Target, bacterioferritin: MQPVSPRVVELLNDALTFELTVTNTYFLNARMLDAWGLPKLGKVFYDLSIDEMRDADDLIQRVLLFDGHPNVQRLGAIRVGETAEEMIVLALDSEKAAVAQFNASAKECHELGDHGTASVFEEMVLDEEKHADWFEAQLAAIERVGAPQYLAAQITTETP

Starting minibinder, 64 residues: RKSLSELVDPGADDPLSVFLRAFGNLYEAAERNEDGDATDAEVDEAFAVSLEAQARYIEYLESQ

Predicted complex (target, then binder):
């Protein structure tokens, strides 16, 4: 079907660039944390990568609904981080940028008269806000107890 | 809701279709892993295939 404006597909593809970027970043973070012996934190990043895969999948399908071209070739900078704390800082920066971007995209979709696409961006705002809140809480915990004590809690696995 | 692997023609071999199918397969593998029906190794392989397909699509576009 045709979108109310070509701008709607541009906004969907801008979000797709972000989602593919963080899908890849969070997946790599998860595997690095596992290799570093921090599987509890690694599982969190793995689950986040799956959440972002779902959002990327939804965005691609909506671009295809509008007979658009999904710009899967575009990626932002993949900032991996050299420490677990840096991974959390970089992830928080990404999530906060996403909240701002998706709020602006939702507003623009409403102004264009595409309330369905605006609703997709509004749902994404709520999801990214939850992610950002969780990362902020982790950095606050690191501030309170220090990185070594925080990371000691991230070693626990589901093994007896 | 349909997966990308179901929406993409299984016989299509253009680089975009190859990536979309690989990404859909990755997401399906990740969901099965959460259910205990796929191993971590299966998800890791699907992720590597998806990244390879993306890189090939980028190379294709740069060659145009």
């Amino acid at each position: 079907m045709q979108p109310v404006s070509p701008r709607v597909v541009e906004l969907l593809n801008d979000a797709l660039t972000f989602e593919l970027t963080v899908t890849n970043t969070y997946f790599l973070n998860a595997r690095m944390l596992d290799a570093w012996g921090l599987p509890k934190l690694g599982k969190v990043f793995y689950d986040l990568s799956i959440d972002e895969m779902r959002d990327a999948d939804d965005l691609i399908q909506r671009v295809l609904l509008f007979d658009g071209h999904p710009n899967v070739q575009r990626l932002g900078a993949i900032r991996v981080g050299e420490t677990a704390e840096e991974m959390i800082v970089l992830a928080l920066d990404s999530e906060k940028a996403a909240v701002a971007q998706f709020n602006a995209s939702a507003k623009e979709c409403h102004e264009l008269g595409d309330h369905g696409t605006a609703s997709v961006f509004e749902e994404m705002v709520l999801d990214e806000e939850k992610h950002a809140d969780w990362f902020e809480a982790q950095l606050a915990a690191i501030e309170r107890v220090g990185a070594p004590q925080y990371l000691a809690a991230q070693i626990t696995t589901e093994t007896p | 809701r349909k997966s990308l692997s179901e929406l993409v023609d299984p016989g299509a071999d253009d680089p975009l279709s190859v990536f979309l199918r690989a990404f859909g397969n990755l997401y399906e593998a990740a969901e099965r892993n959460e259910d205990g029906d796929a191993t971590d190794a299966e998800v890791d392989e699907a992720f590597a295939v998806s990244l390879e397909a993306q890189a090939r699509y980028i190379e294709y576009l740069e060659s145009q």

The site was a helical face of the target, with hydrophobic Leu20, Phe27, Ile50, Met53 and Ile60 among charged residues, next to the loop from His69 to Leu75. The binder met it with two helices and an N-terminal loop. All structures and binding effects here were predictions and may be mistaken.

The first design combined Y27F, Q54L and R56N. Binder Tyr27 had packed on target Met53, Arg54 and Asp57 and hydrogen-bonded to Arg54; Gln54 had bonded to the target's Val72 backbone, and Arg56 had no steady contact. Computed binding went down sharply. Phe27 kept only its packing on target Arg54, and Leu54 rested on target Val72. Both hydrogen bonds were gone, perhaps with nothing to compensate.

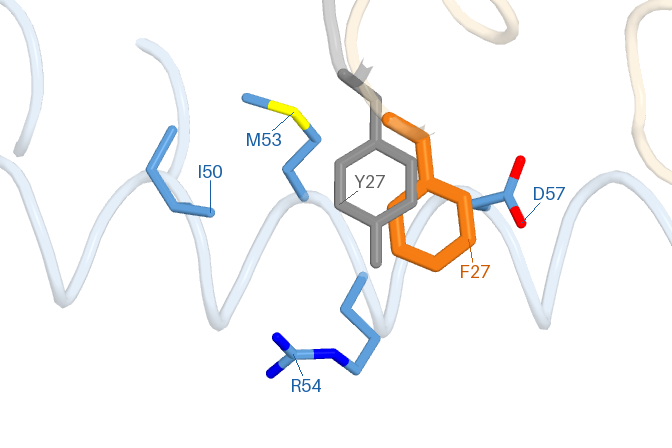
Y27F by target Met53, Arg54 and Asp57, with the old side chain gray, the new one orange and target residues blue. Each close-up shows one of several predicted models, with close polar atoms joined by dashes; a bond that most other predictions lack is treated as absent in the text.

Next came L20F, D44F and Y57F. Binder Leu20 had touched target Ile60, Asp44 had formed a salt bridge with target Arg31, and Tyr57 had bonded to target His69. The modelled interface deteriorated badly. No reliable pose emerged, possibly because phenylalanine could supply neither polar link.

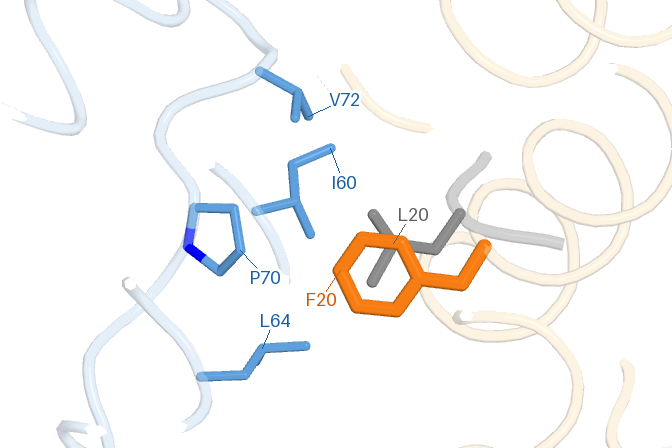
L20F near target Ile60, Leu64 and Val72.

A30L, F47V and I58H replaced binder residues lying against target Ile50, Asn24 and Phe27, and Gln73, respectively. The design was far inferior by the score and could not be placed with confidence. Valine may have been too small to stand in for an aromatic ring.

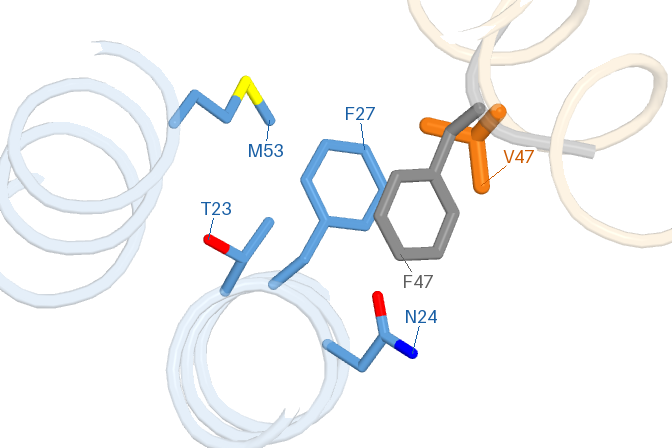
F47V, overlaid on the parent's pose, by target Asn24 and Phe27.

L7N, L16M, F47Y and I58L followed. Binder Leu7 had packed on target Gln61, Leu16 had grazed the target loop, and Phe47 and Ile58 sat as before. The design was predicted to bind much more weakly. Its position was uncertain, leaving the responsible change unknown.

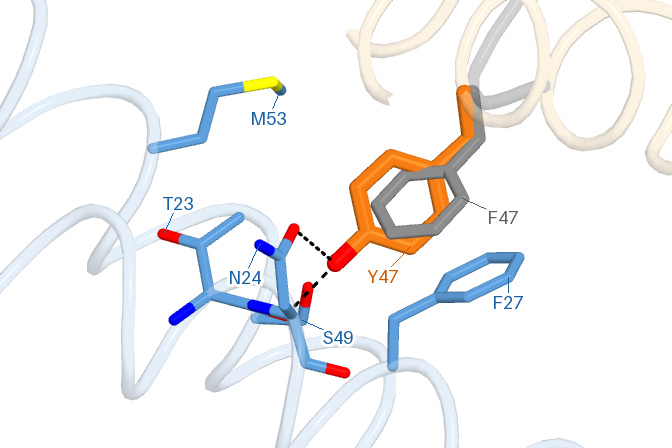
F47Y by target Asn24, Phe27 and Met53.

L16Y, L20N, L26F and L61N replaced binder leucines at the target's loop, Ile60, Met53 and Gln73, respectively. Computed binding fell steeply, with no dependable pose. Polar asparagines were probably poor substitutes for leucine packing.

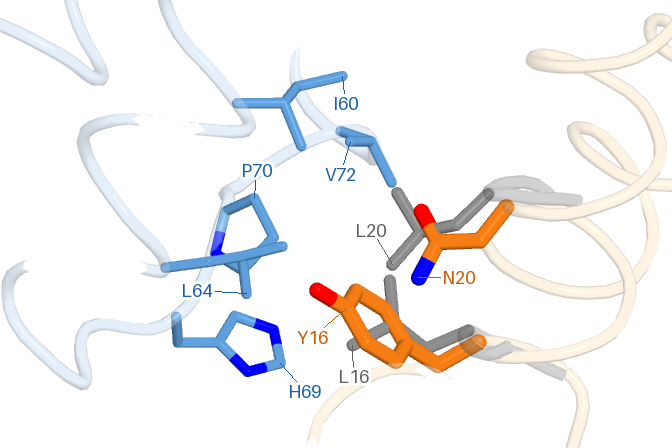
L20N and L16Y, overlaid on the parent's pose, near target Ile60 and Pro70.

R1H, Y27M and F47M changed binder Arg1, which had brushed target Arg54, Asp58 and Gln61, and the rings lying on target Met53 and Phe27. The modelled interface deteriorated greatly and had no settled arrangement. Flexible methionines may not have reproduced the flat ring surfaces.

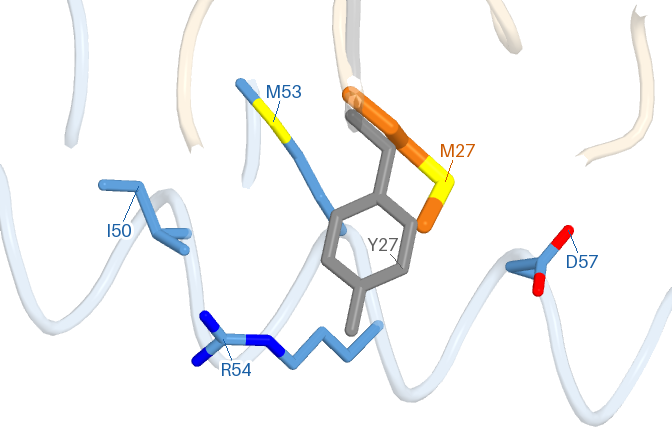
Y27M by target Met53, Arg54 and Asp57.

F19Y, F23L and L26I altered the first helix. Binder Phe19 had touched target Val72, Leu26 had touched target Met53, and Phe23 had spanned target Leu20, Met53, Ala56, Asp57 and Ile60. Predicted binding was much weaker, without a credible pose. Leucine plausibly underfilled the space Phe23 had occupied.

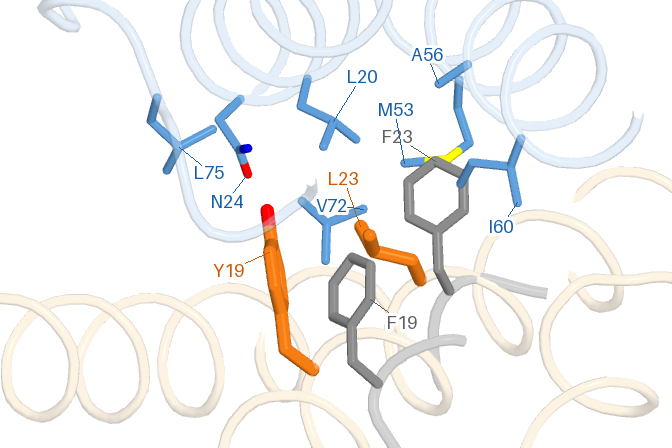
F23L and F19Y among target Leu20, Met53, Ile60 and Val72.

Another design carried L20A, A30G and E34Q. Binder Leu20 had met target Ile60, while Ala30 and Glu34 lay on target Ile50, with Glu34 near the like charge of target Asp47. It was inferior by the score. Gln34 bonded to Asp47, but Ala20 lost its contact, Gly30 hardly reached Ile50, and binder Tyr27 lost its hydrogen bond. These losses probably outweighed the relief of repulsion.

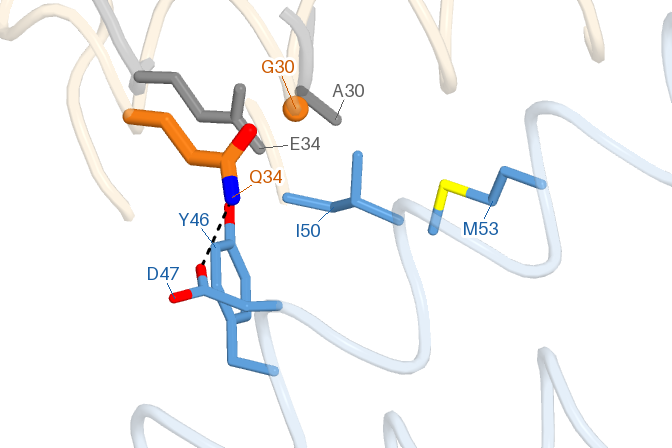
E34Q and A30G by target Asp47 and Ile50.

R1I, Y27T, D44F and Q54W changed the lightly engaged binder Arg1 and the partners of target Arg54, Arg31 and Val72. Computed binding went far down, and no trustworthy pose remained. Losing a ring and several polar links together may have been too much.

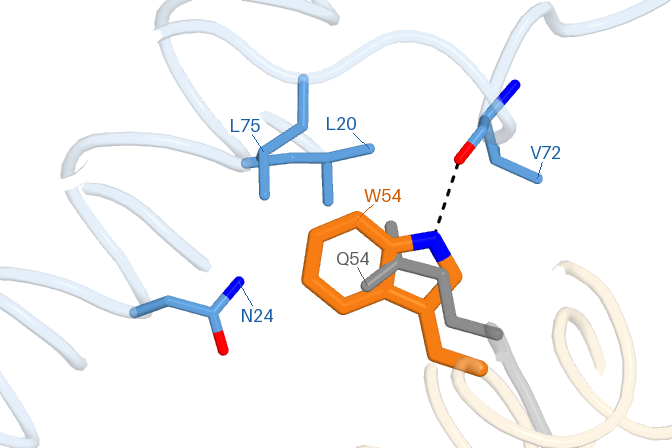
Q54W by target Asn24, Val72 and Leu75.

V18N, Y27F and E34Q came next. Binder Val18 had no steady contact, Tyr27 had bonded to target Arg54, and Glu34 had sat near target Asp47. This design was predicted to bind more tightly and became the parent sequence. Asn18 made no steady contact, Phe27 retained the packing on target Met53, Arg54 and Asp57, and Gln34 stayed on target Ile50. The hydroxyl was apparently dispensable, and removing a repelling charge probably helped.

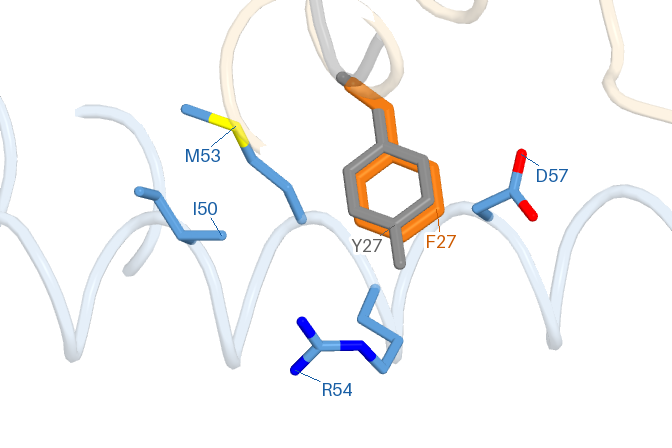
Y27F against target Ile50, Met53, Arg54 and Asp57.

On this parent sequence, R1A, L4I and D44Y replaced binder Arg1, which grazed target Gln61; Leu4, on target Asp57, Ile60 and Gln61; and Asp44, paired with target Arg31. The modelled interface deteriorated severely, with no firm pose. The missing salt bridge was again a suspect.

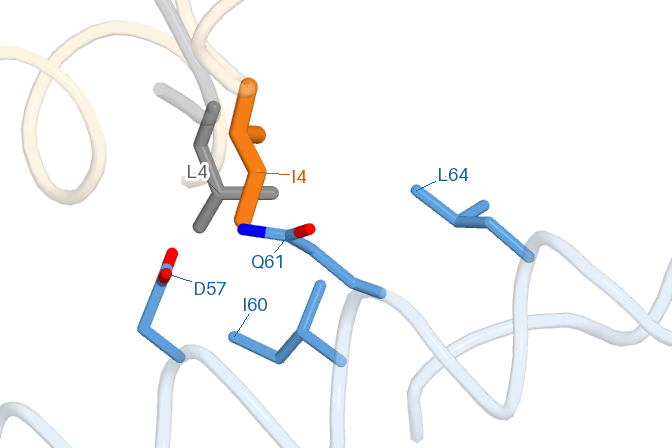
L4I by target Asp57, Ile60 and Gln61.

F23L, D44K and Q54H altered the binder's ring over target Met53 and Ile60, its partner for target Arg31, and its contact with target Val72 and Leu75. The design was much inferior by the score and lacked a reliable placement. Lysine would be expected to repel Arg31.

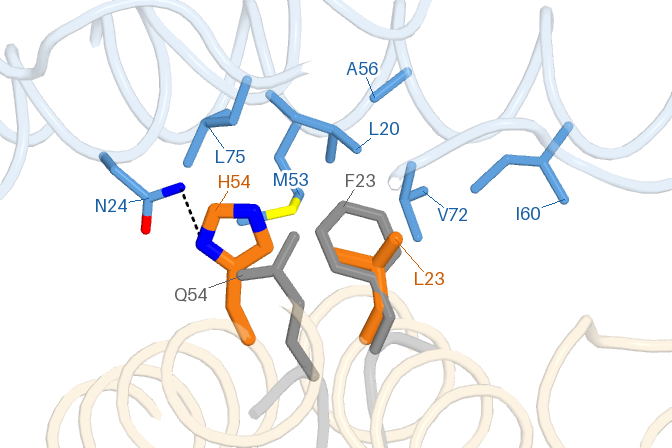
F23L and Q54H near target Met53, Ile60 and Val72.

L4I, L20V and L61I changed binder leucines, the first two on target Ile60 and the third on target Gln73. Computed binding dropped heavily. Ile4 kept its packing and added a backbone bond to target Asp57, but Val20 lost contact and Ile61 only skimmed Gln73. Side chains branching nearer the backbone seemed to lack leucine's reach at those two positions.

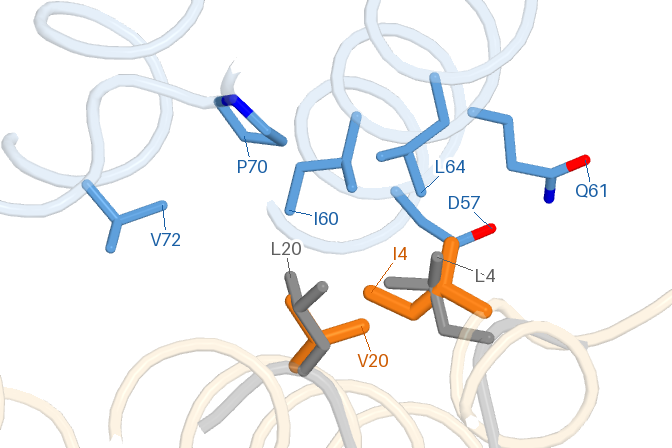
L4I and L20V near target Asp57, Ile60 and Gln61.

R1L, L16K and L51K followed. Binder Arg1 and Leu51 had brushed target Gln61 and Asn24, respectively, and Leu16 had packed on target Pro70. Computed binding stayed about level, and the parent sequence was kept. Leu1 had no steady contact, Lys51 remained peripheral, and Lys16 bonded to target His69. Binder Phe19 shifted from target Val72 to Leu20 and Ile60, and binder Gln54 lost its bond to Val72, so gains and losses may have cancelled.

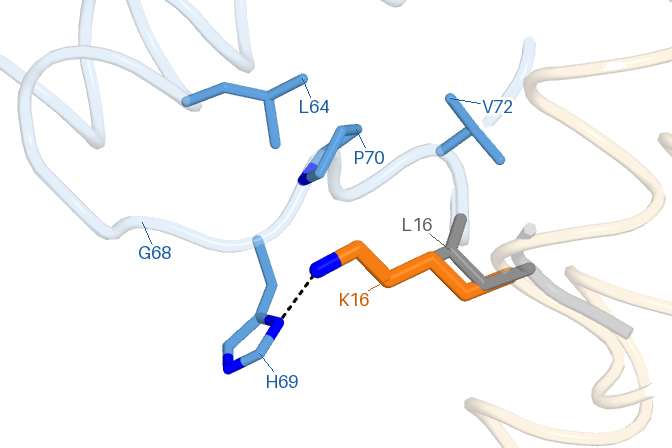
L16K by target His69 and Pro70.

L20A, L26I and L51E replaced binder leucines on target Ile60, on Met53 and just reaching Asn24. The design was predicted to bind far more weakly, with its pose unresolved. Thinner hydrophobic packing was a likely cause.

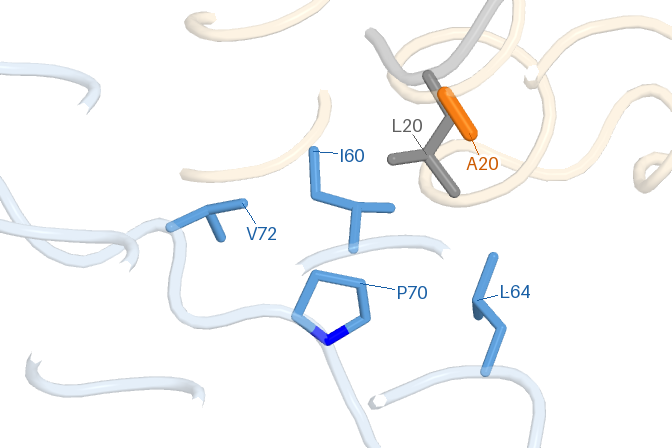
L20A near target Ile60 and Leu64.

L4N, L16T, A30T and Q54E changed binder contacts with target Ile60, Pro70, Ile50 and Val72, respectively. The modelled interface deteriorated markedly, leaving no convincing pose. Each change added polarity beside a nonpolar target residue, which probably hurt.

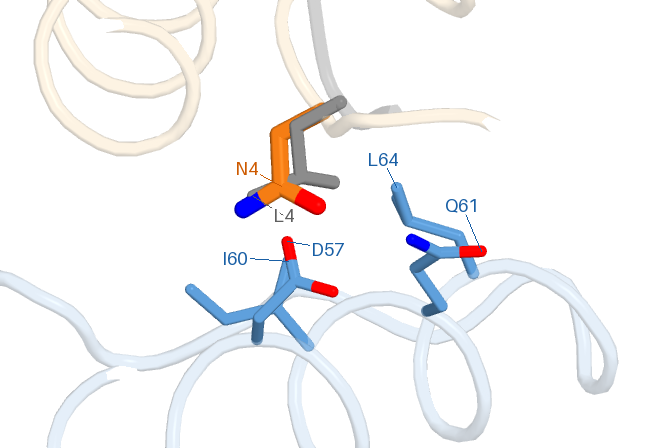
L4N, overlaid on the parent's pose, by target Ile60 and Gln61.

D13T, V43A, S50Y and R56N were then combined. Of the old residues, only binder Val43 had steady contacts, with target Phe27 and Tyr46. The design was superior by the score and became the parent sequence. Tyr50 packed on and bonded to target Asn24, Ala43 touched only lightly, and Thr13 and Asn56 stayed clear. Binder Ala30 and Asn33 gained contacts with target Tyr46. Tyrosine probably filled unused space, while the smaller alanine may have let the helices settle.

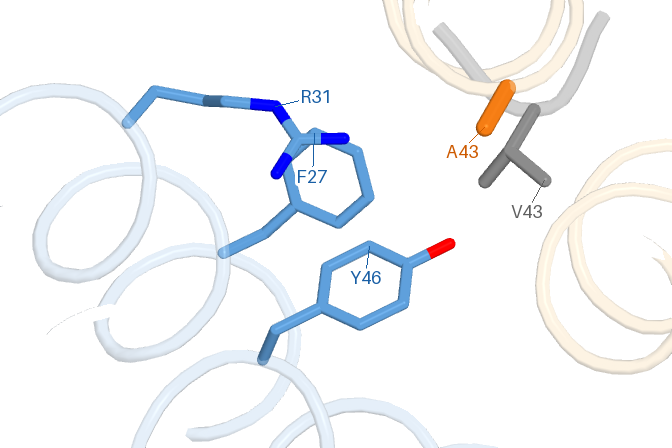
V43A by target Phe27, Arg31 and Tyr46.

Q54L, A55E and E59D followed. Binder Gln54 had by then bonded to target Asn24 and packed on Leu75; Ala55 and Glu59 had no steady partners. Computed binding went up, making this the parent sequence. Glu55 and Asp59 both formed salt bridges with target Arg74, the likeliest source of the gain, while Leu54 made only light contacts. Y27F, Q54L and R56N, which had fared poorly together in the first design, were now all present, so their effects apparently depended on the accompanying changes.

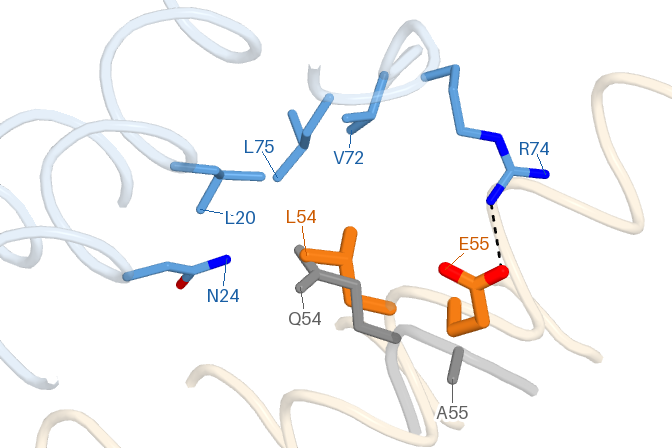
Q54L and A55E near target Asn24, Arg74 and Leu75.

R1N, N33L and I58M came next. Binder Arg1 had by then formed salt bridges with target Asp57 and Asp58, Asn33 had bonded to target Tyr46, and Ile58 had packed on target Val72 and Arg74. Predicted binding was far weaker. Asn1 lost contact, Leu33 kept only packing, and Met58 just grazed target Gln73. Binder Glu55 and Asp59 also lost Arg74, suggesting that Ile58 had helped position them.

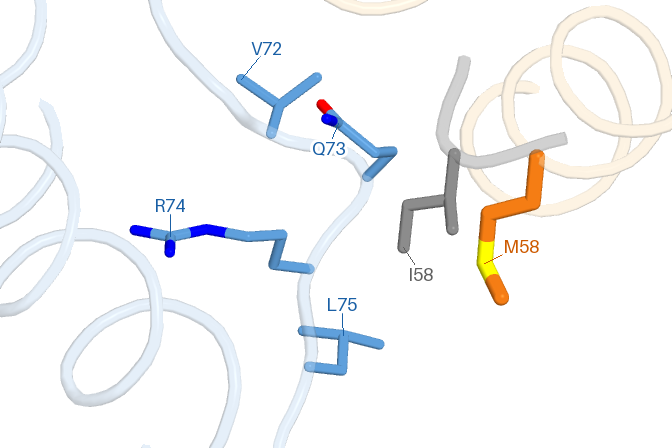
I58M by target Val72, Gln73 and Arg74.

The best design carried D13T, V18N, Y27F, E34Q, V43A, S50Y, Q54L, A55E, R56N and E59D. It was far superior to the start by the score, with a confidently predicted interface.

Final sequence: RKSLSELVDPGATDPLSNFLRAFGNLFEAAERNQDGDATDAEADEAFAVYLEALENYIDYLESQ

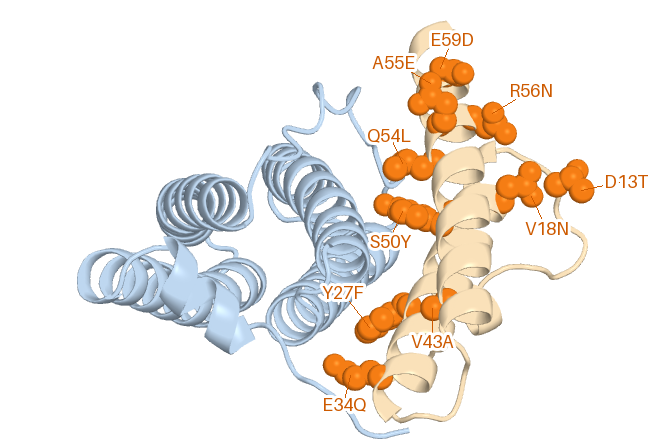
The final complex, with the target pale blue, the binder pale orange and side chains differing from the start as orange spheres.

Because changes always came in groups, lessons about single positions remained tentative. The predictions favored a hydrophobic core on target Leu20, Met53 and Ile60, supplied by binder Leu4, Phe19, Leu20, Phe23, Leu26 and Phe27. They also favored a small Ala30 on target Ile50, and aromatic Phe47 and Tyr50 by target Phe27 and Asn24.

Around that core, they favored matched polar groups: binder Asp44 for target Arg31, acids at 55 and 59 beside Ile58 for target Arg74, Arg1 for target Asp57 and Asp58, Asn33 for target Tyr46, and neutral Gln34 by target Asp47. They disfavored designs that replaced binder Leu4, Leu20, Phe23, Leu26, Asp44 or Phe47, even with similar side chains, or removed the ring at binder position 27.